# Reading the interface between a minibinder and a BLUF domain protein

The target is a BLUF domain protein from Methylobacterium.

Target sequence: MEGSLLYVSRRMSSDVEIRNIVETSLARNAQLGITGALVASRERFAQILEGSRAAVDALMDSIRRDRRHAGVEVLVYDDIDRRRFADWTLAYSGASVFVDGLIGTLTERATPLPHRGDVHRLIQAIGELARARIWRPGKLGPP

Starting binder sequence: MKRKYYKIIIKKVDGEFRVRIYNAVEGEEPDPNPIRLALDKKSDAYRFIRTLFLGQDVEIIEEKEN

A model of the two together, with the target as the first chain:
Amino acid sequence: MEGSLLYVSRRMSSDVEIRNIVETSLARNAQLGITGALVASRERFAQILEGSRAAVDALMDSIRRDRRHAGVEVLVYDDIDRRRFADWTLAYSGASVFVDGLIGTLTERATPLPHRGDVHRLIQAIGELARARIWRPGKLGPP
Amino acid sequence: MKRKYYKIIIKKVDGEFRVRIYNAVEGEEPDPNPIRLALDKKSDAYRFIRTLFLGQDVEIIEEKEN
Repeated sequence: MEGSLLYVSRRMSSDVEIRNIVETSLARNAQLGITGALVASRERFAQILEGSRAAVDALMDSIRRDRRHAGVEVLVYDDIDRRRFADWTLAYSGASVFVDGLIGTLTERATPLPHRGDVHRLIQAIGELARARIWRPGKLGPP
Repeated sequence: MKRKYYKIIIKKVDGEFRVRIYNAVEGEEPDPNPIRLALDKKSDAYRFIRTLFLGQDVEIIEEKEN
């Protein structure tokens, strides 16, 4: 009885606080058997959580109480036969207006009940962000 | 009216495909602060672009490979 949950929220955390969220989440989610991905944009969070219903529900209680974001909205919570993610990861953290707008567009387009196609597209986008690695130029970076 | 678009540069570096994504306006210098991502395969880079930039005005440039 495994579930996959996608939620979005308004970010209320600094970059330092996001680092702390990630460090805590890596250890905790591995221990709980939770996989998925977090996207942290300028003004928004989006997160996919996969695991037993009991573990996801307990984690969501903690997530809803966390003051480092507000307005938690669960967009989908389905039973799954197969996980999309091998582990839990920070898929994206940055200030890109495009990433922030993508989450907003796919969640605010119509009503409080987003279209299923938009939810599916957001899940695919989070998956692609999770596969990419962020890099910074070294001393031999762009001239 | 000036065209606003995304300029995306793909280059193979050190065995990975590095993707730089710029906010661009035609006739102006590019934003110097691109999003910088890396993926294992070129097909992964194109799938990333197709998924995230669906319906957006995009220019893709592949820089030379050795």

Every structure here is predicted, and every effect comes from comparing computed interfaces rather than from measurement.

## The binder's strands and the loop before strand 3

Does Y6L, in the binder's first strand, leave predicted binding unchanged?

Result: No, predicted binding goes down. Binder Y6 rests against target F98, and with leucine the complex cannot be modelled with confidence. A shorter, nonaromatic side chain may be a poorer partner for that ring. Y6 stays.

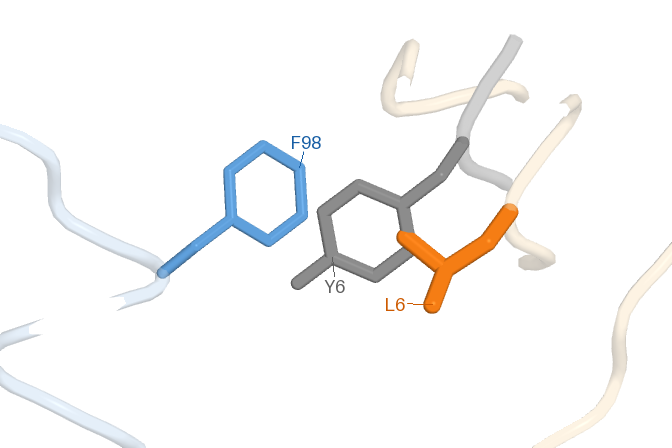
Y6L beside target F98, with the old side chain gray, the new one orange and the target blue. Here and below, any dashes link polar atoms that lie close in one sampled model; the discussion ignores those that don't recur across predictions.

Is binding gained or reduced with L37Y, in the binder's third strand?

Result: Gained, in the prediction. Tyrosine keeps leucine's contacts with target A132 and I134 and the backbone hydrogen bond to W135, and also reaches target L129. The larger ring probably fills this nonpolar patch better, although binder L52 loses touch with target E128. L37Y is carried forward.

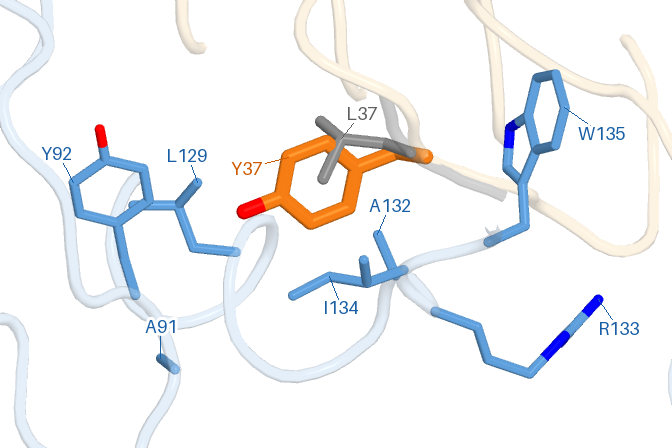
L37Y among target Y92, L129, A132, I134 and W135.

After A38Y, one position along, does the binder hold the target more or less avidly?

Result: Less avidly, the prediction suggests. The backbone hydrogen bond to target R133 survives, but the ring adds no contact, while binder R18 and R20 lose target W135 and binder R36 loses target P137. The bulk seems to disturb its neighbours, and alanine stays.

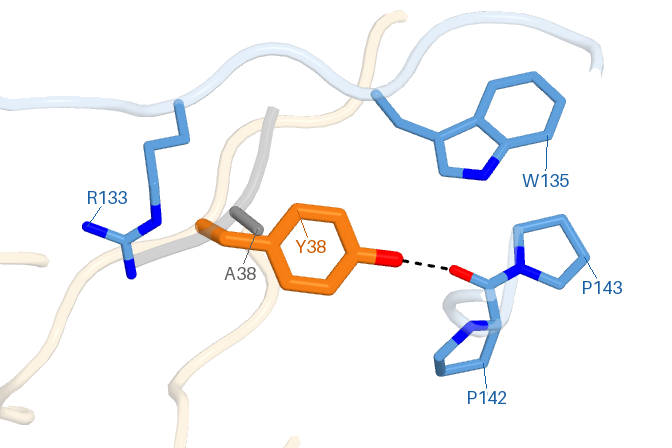
A38Y with target R133, W135, P142 and P143.

Can you tell whether the I35N mutant, altered in the loop before strand 3, binds more tightly or more loosely than the best design so far?

Result: More tightly, as modelled. Isoleucine merely leans on target S96, whereas asparagine forms a hydrogen bond with it. A polar amide plausibly suits a serine better than a hydrocarbon does. I35N joins L37Y.

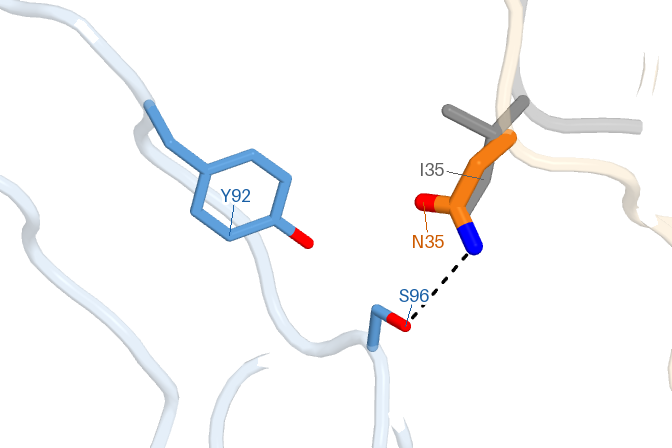
I35N near target Y92 and S96.

With N35 in place, would you class A38Y as affinity-enhancing, affinity-reducing or neutral?

Result: Strongly affinity-reducing, by prediction. The tyrosine now lies against target R133 and P142, yet binder R18 and R20 again lose target W135, and binder R36 loses target P137. The new contacts apparently fail to repay those losses, so the mutant is dropped.

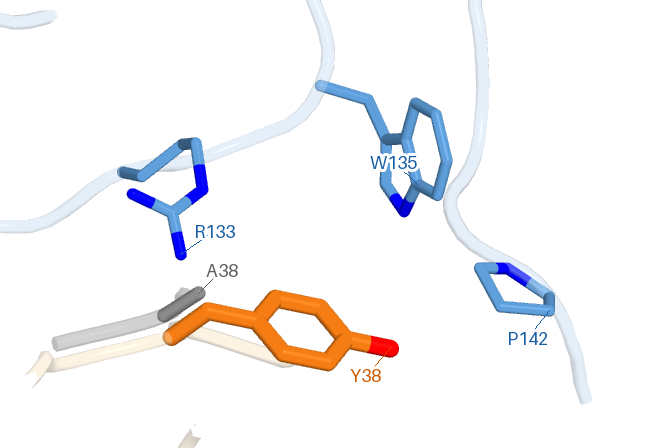
A38Y beside target R133, W135 and P142.

## The loop after the helix

Does the binder replacement L54E leave binding unchanged?

Result: Yes, predicted binding is about the same. Leucine sits against target R121, while glutamate makes a salt bridge and a backbone hydrogen bond with it. The cost of drawing water away from the charges may cancel their attraction. L54 stays.

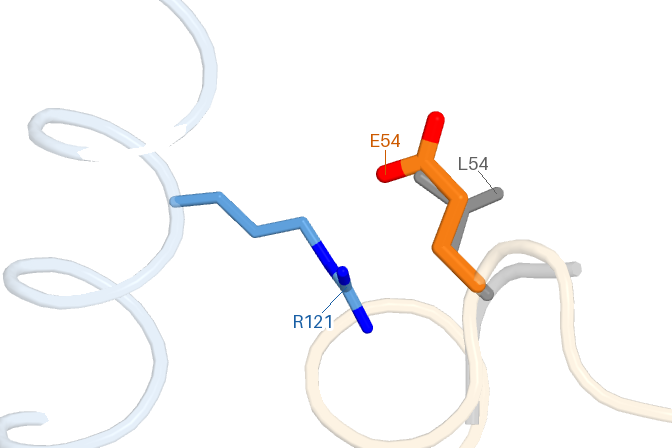
L54E next to target R121.

## Around target W135

Is binding gained or reduced with R36D, in the binder's third strand?

Result: Reduced, according to the prediction. Aspartate preserves the backbone pairing with target W135 and the contacts with W135 and P137. Next door, however, binder Y37 loses its contact with target I134 and its backbone hydrogen bond to W135, so the harm may be indirect. R36 stays.

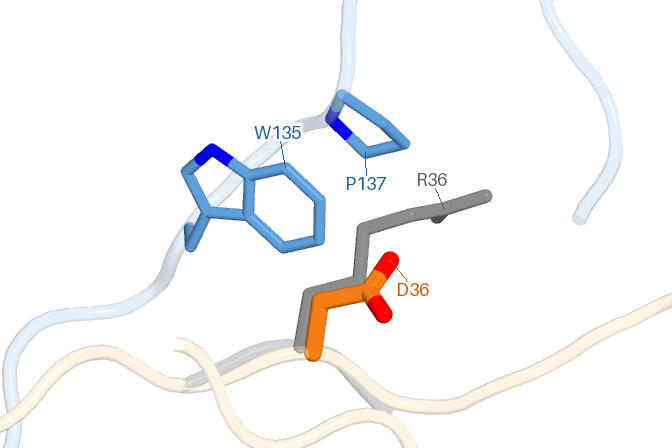
R36D with target W135 and P137.

After R18I, in the second strand, does the binder engage the target more or less avidly?

Result: Far less avidly, as computed. Isoleucine touches target W135 as arginine does, but binder R20 loses its contact with that tryptophan and binder Y37 loses its hydrogen bond to it. A short, branched side chain may support this cluster less well than a long, flexible one. R18 is retained.

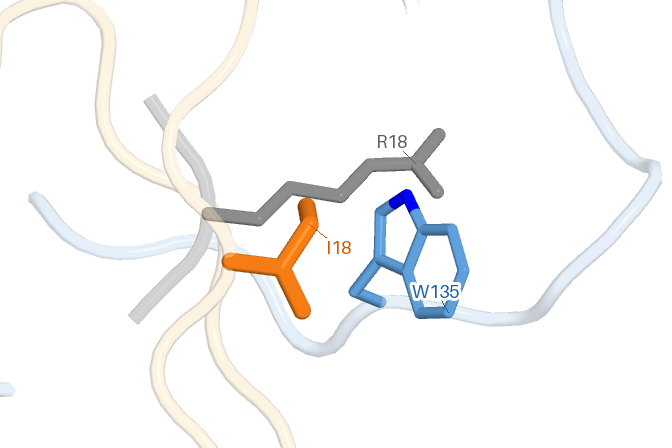
R18I against target W135.

Would you say the F17Y/R36D mutant, altered in strands 2 and 3, binds more tightly or more loosely than the best design so far?

Result: Much more loosely, in the prediction. Binder position 36 keeps target W135 but loses P137, binder R20 lets go of W135, and binder Y37 loses its hydrogen bond there. The drop exceeds that of R36D alone, suggesting that F17Y adds harm in this pairing. Neither residue at 17 steadily touches the target, so direct contacts do not explain why. Neither replacement is kept.

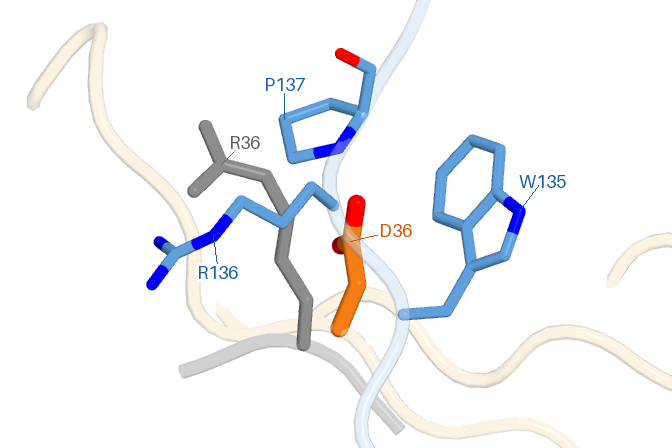
R36D with target W135, R136 and P137.

Is Y37K, in the binder's third strand, affinity-enhancing, affinity-reducing or neutral?

Result: Predicted to be sharply affinity-reducing. In the best design so far, Y37 lies against target Y92, L129, A132 and I134. Lysine keeps the last two and forms hydrogen bonds to the backbone of target A91 and L129. Meanwhile, binder N35 loses its bond to target S96, and binder R36 its backbone pairing with target W135. A charge seems a poor substitute for a ring in this largely nonpolar site, and Y37 stays.

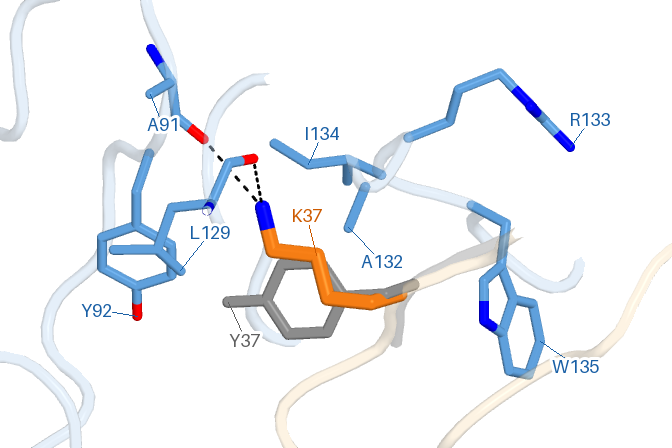
Y37K among target A91, Y92, L129, A132 and I134.

Does R36E, on the same strand, leave binding unchanged?

Result: No, predicted binding falls steeply. Arginine contacts target W135 and P137, but the glutamate mutant yields no reliable arrangement to compare. Both acidic replacements fare poorly in this background, which hints that reversing the charge is costly here. The mutant is set aside.

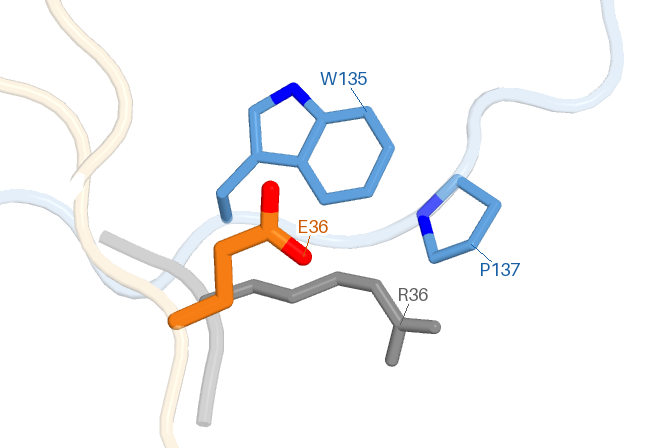
R36E near target W135 and P137.

Is binding gained or reduced with N35W, in the loop leading into that strand?

Result: Reduced, as modelled. Tryptophan keeps a hydrogen bond to target S96 and spreads over target Y92, G94, S96 and F98. The contacts do not account for the loss, a reminder that touching more of the target need not help. N35 stays.

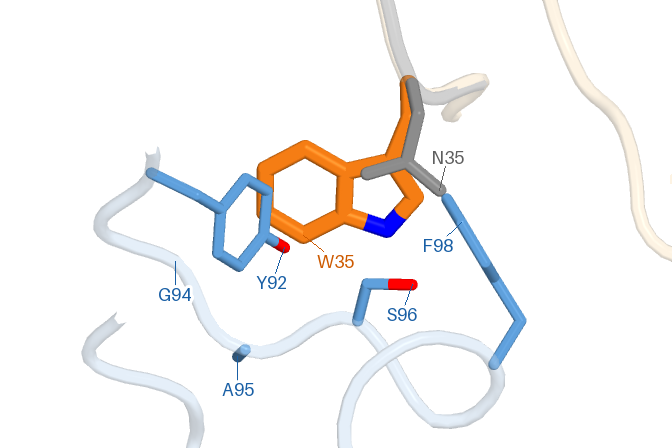
N35W with target Y92, G94, S96 and F98.

## The binder's helix

After L52G, does the binder grip the target more or less avidly?

Result: Much less avidly, the prediction indicates. Binder L52 nestles among target F98, A125 and L129, and the glycine mutant cannot be placed confidently on the target. Glycine removes the nonpolar side chain and tends to destabilize helices, and either effect could be responsible. L52 is retained.

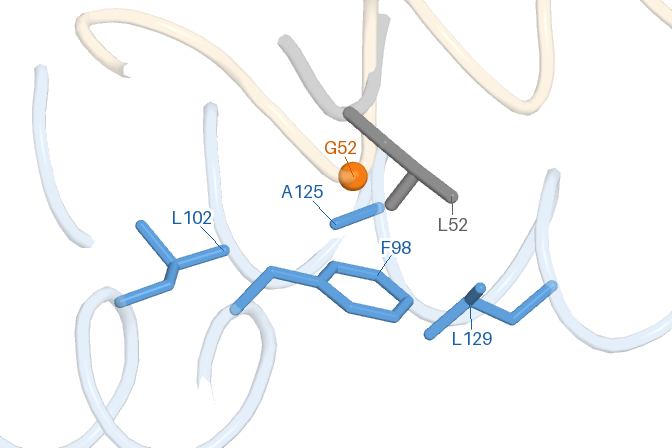
L52G facing target F98, L102, A125 and L129.

## Strand 3 and the binder's loops

Can you say whether R36Y/Y37W, in strand 3, binds more tightly or more loosely than the best design so far?

Result: More tightly, by prediction. Binder Y36 keeps the backbone pairing with target W135 but gives up P137. Binder W37 covers target Y92, L129, A132 and I134 as tyrosine does, without the hydrogen bond to W135. Binder P34, N35 and A38 gain contacts with target P137, R136 and R133, respectively, while binder R18 and R20 leave target W135 and N35 loses its bond to target S96. This comparison alone cannot divide the credit, and both replacements are carried forward.

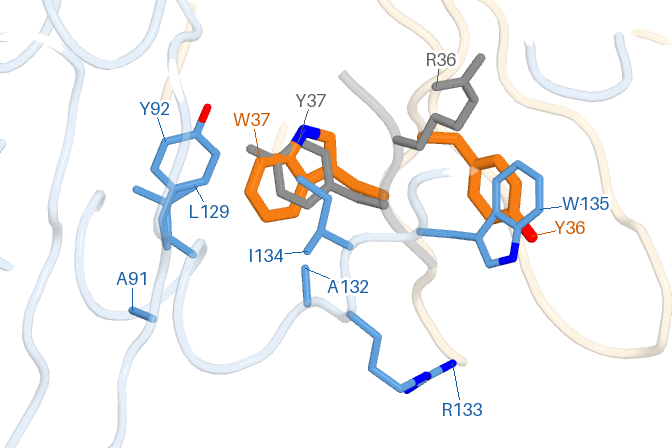
R36Y/Y37W with target Y92, L129, A132, I134 and W135.

On this altered strand, would you call A38Y affinity-enhancing, affinity-reducing or neutral?

Result: Affinity-reducing, as computed. Alanine already touches target R133 and pairs with its backbone. Tyrosine finds no further partner, and binder N35 loses target R136. The bulk again seems to cost a neighbour its contact, so A38 stays.

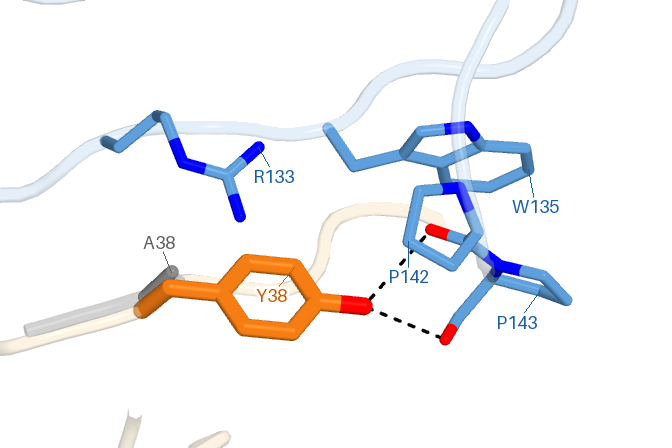
A38Y near target R133, W135, P142 and P143.

Does the binder replacement Y36D leave binding unchanged?

Result: Yes, predicted binding is roughly unchanged. Aspartate keeps the contact and backbone pairing with target W135, though the binder shifts. Binder R18 and A38 now touch W135, binder N35 trades target R136 for a hydrogen bond to S96, and binder P34 loses target P137. Y36 stays, but its ring appears dispensable. Since D36 fares better beside W37 than beside Y37, the tryptophan probably supplies much of the gain from R36Y/Y37W.

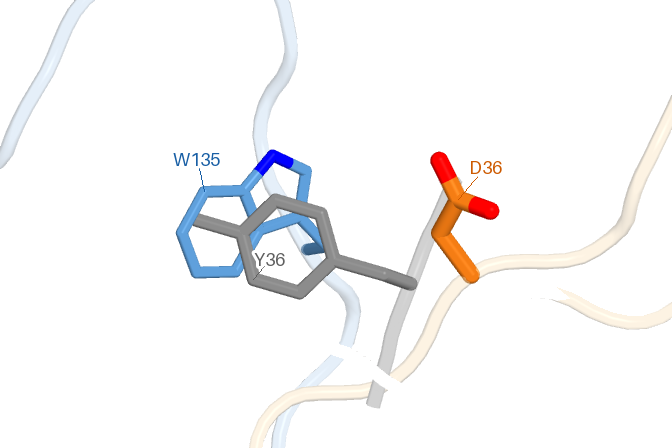
Y36D against target W135.

Is binding gained or reduced with N33Q/A38Y, which alters strand 3 and the loop before it?

Result: Gained, in the prediction. Binder N33 has no steady partner, and Q33 only grazes target F98. Binder Y38 keeps its hold on target R133 and now rests on target P143, forming a hydrogen bond to its backbone. Binder Y36 also reaches P143, and binder N35 moves from target R136 to I134. In exchange, binder W37 loses target A132 and binder D40 loses its salt bridge with target R133.

Because A38Y alone does harm in the same background, N33Q appears to make the difference, perhaps by letting the tyrosine settle differently. Its faint contact does not show how, and it is not tested alone. Both replacements are kept.

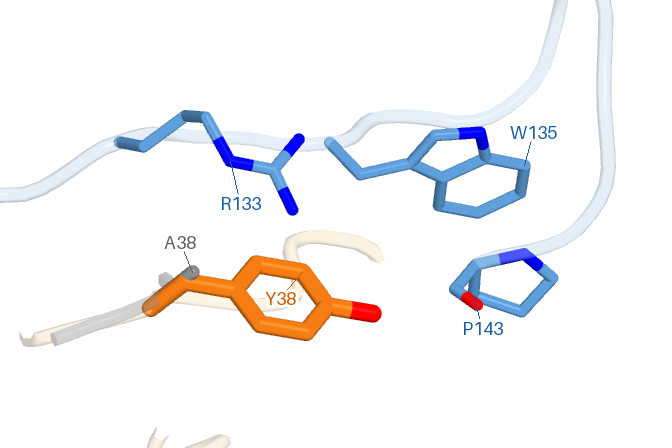
A38Y with target R133, W135 and P143.

After L54D, in the loop following the helix, does the binder hold the target more or less avidly?

Result: Apparently neither, as predicted binding looks unchanged. Aspartate keeps leucine's contact with target R121 and adds a salt bridge and a backbone hydrogen bond. As with glutamate, the charge pair seems to bring no net benefit, so L54 stays.

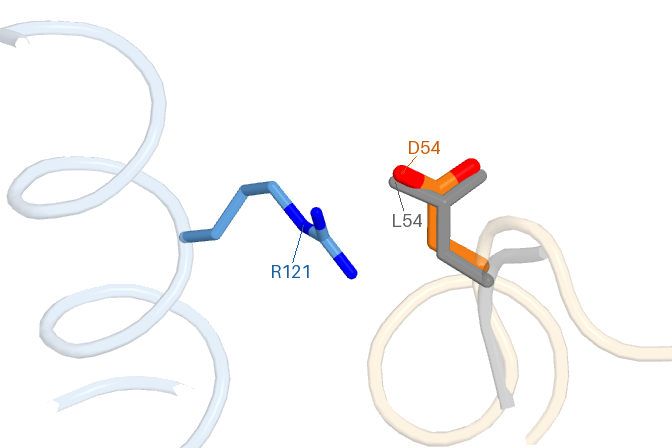
L54D next to target R121.

## The whole interface

The best design overall is the starting binder with N33Q/I35N/R36Y/L37W/A38Y. It is predicted to bind far better than the start, and its interface is modelled with confidence.

Final binder sequence: MKRKYYKIIIKKVDGEFRVRIYNAVEGEEPDPQPNYWYLDKKSDAYRFIRTLFLGQDVEIIEEKEN

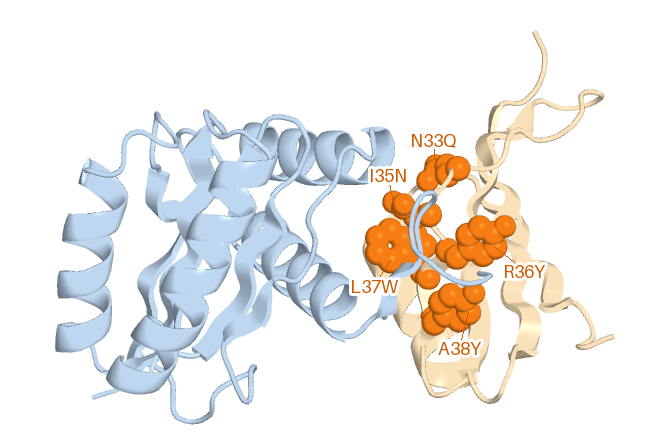
The final complex, with the target pale blue, the binder pale orange and the side chains that differ from the start as orange spheres.

The predictions favor a binder whose third strand pairs, through the backbone at positions 36 and 38, with target W135 and R133. Binder position 37 does best with a large aromatic side chain, here a tryptophan against target Y92, V99, L129 and I134. Beside that tryptophan, position 36 accepts tyrosine or aspartate. Asparagine is preferred to isoleucine or tryptophan at 35, and tyrosine at 38 is favored only together with Q33.

They also favor keeping binder Y6 and L52, which join F53 around target F98. Binder R47, F48 and T51 meet target E128, and binder E16 forms a salt bridge with target R133, though no mutant tests these contacts. An acid opposite target R121 brings no predicted gain.

The binder changes that the predictions advise against are lysine at 37, glycine at 52, leucine at 6, isoleucine at 18, an acid at 36 while 37 is tyrosine, and tyrosine at 38 on its own.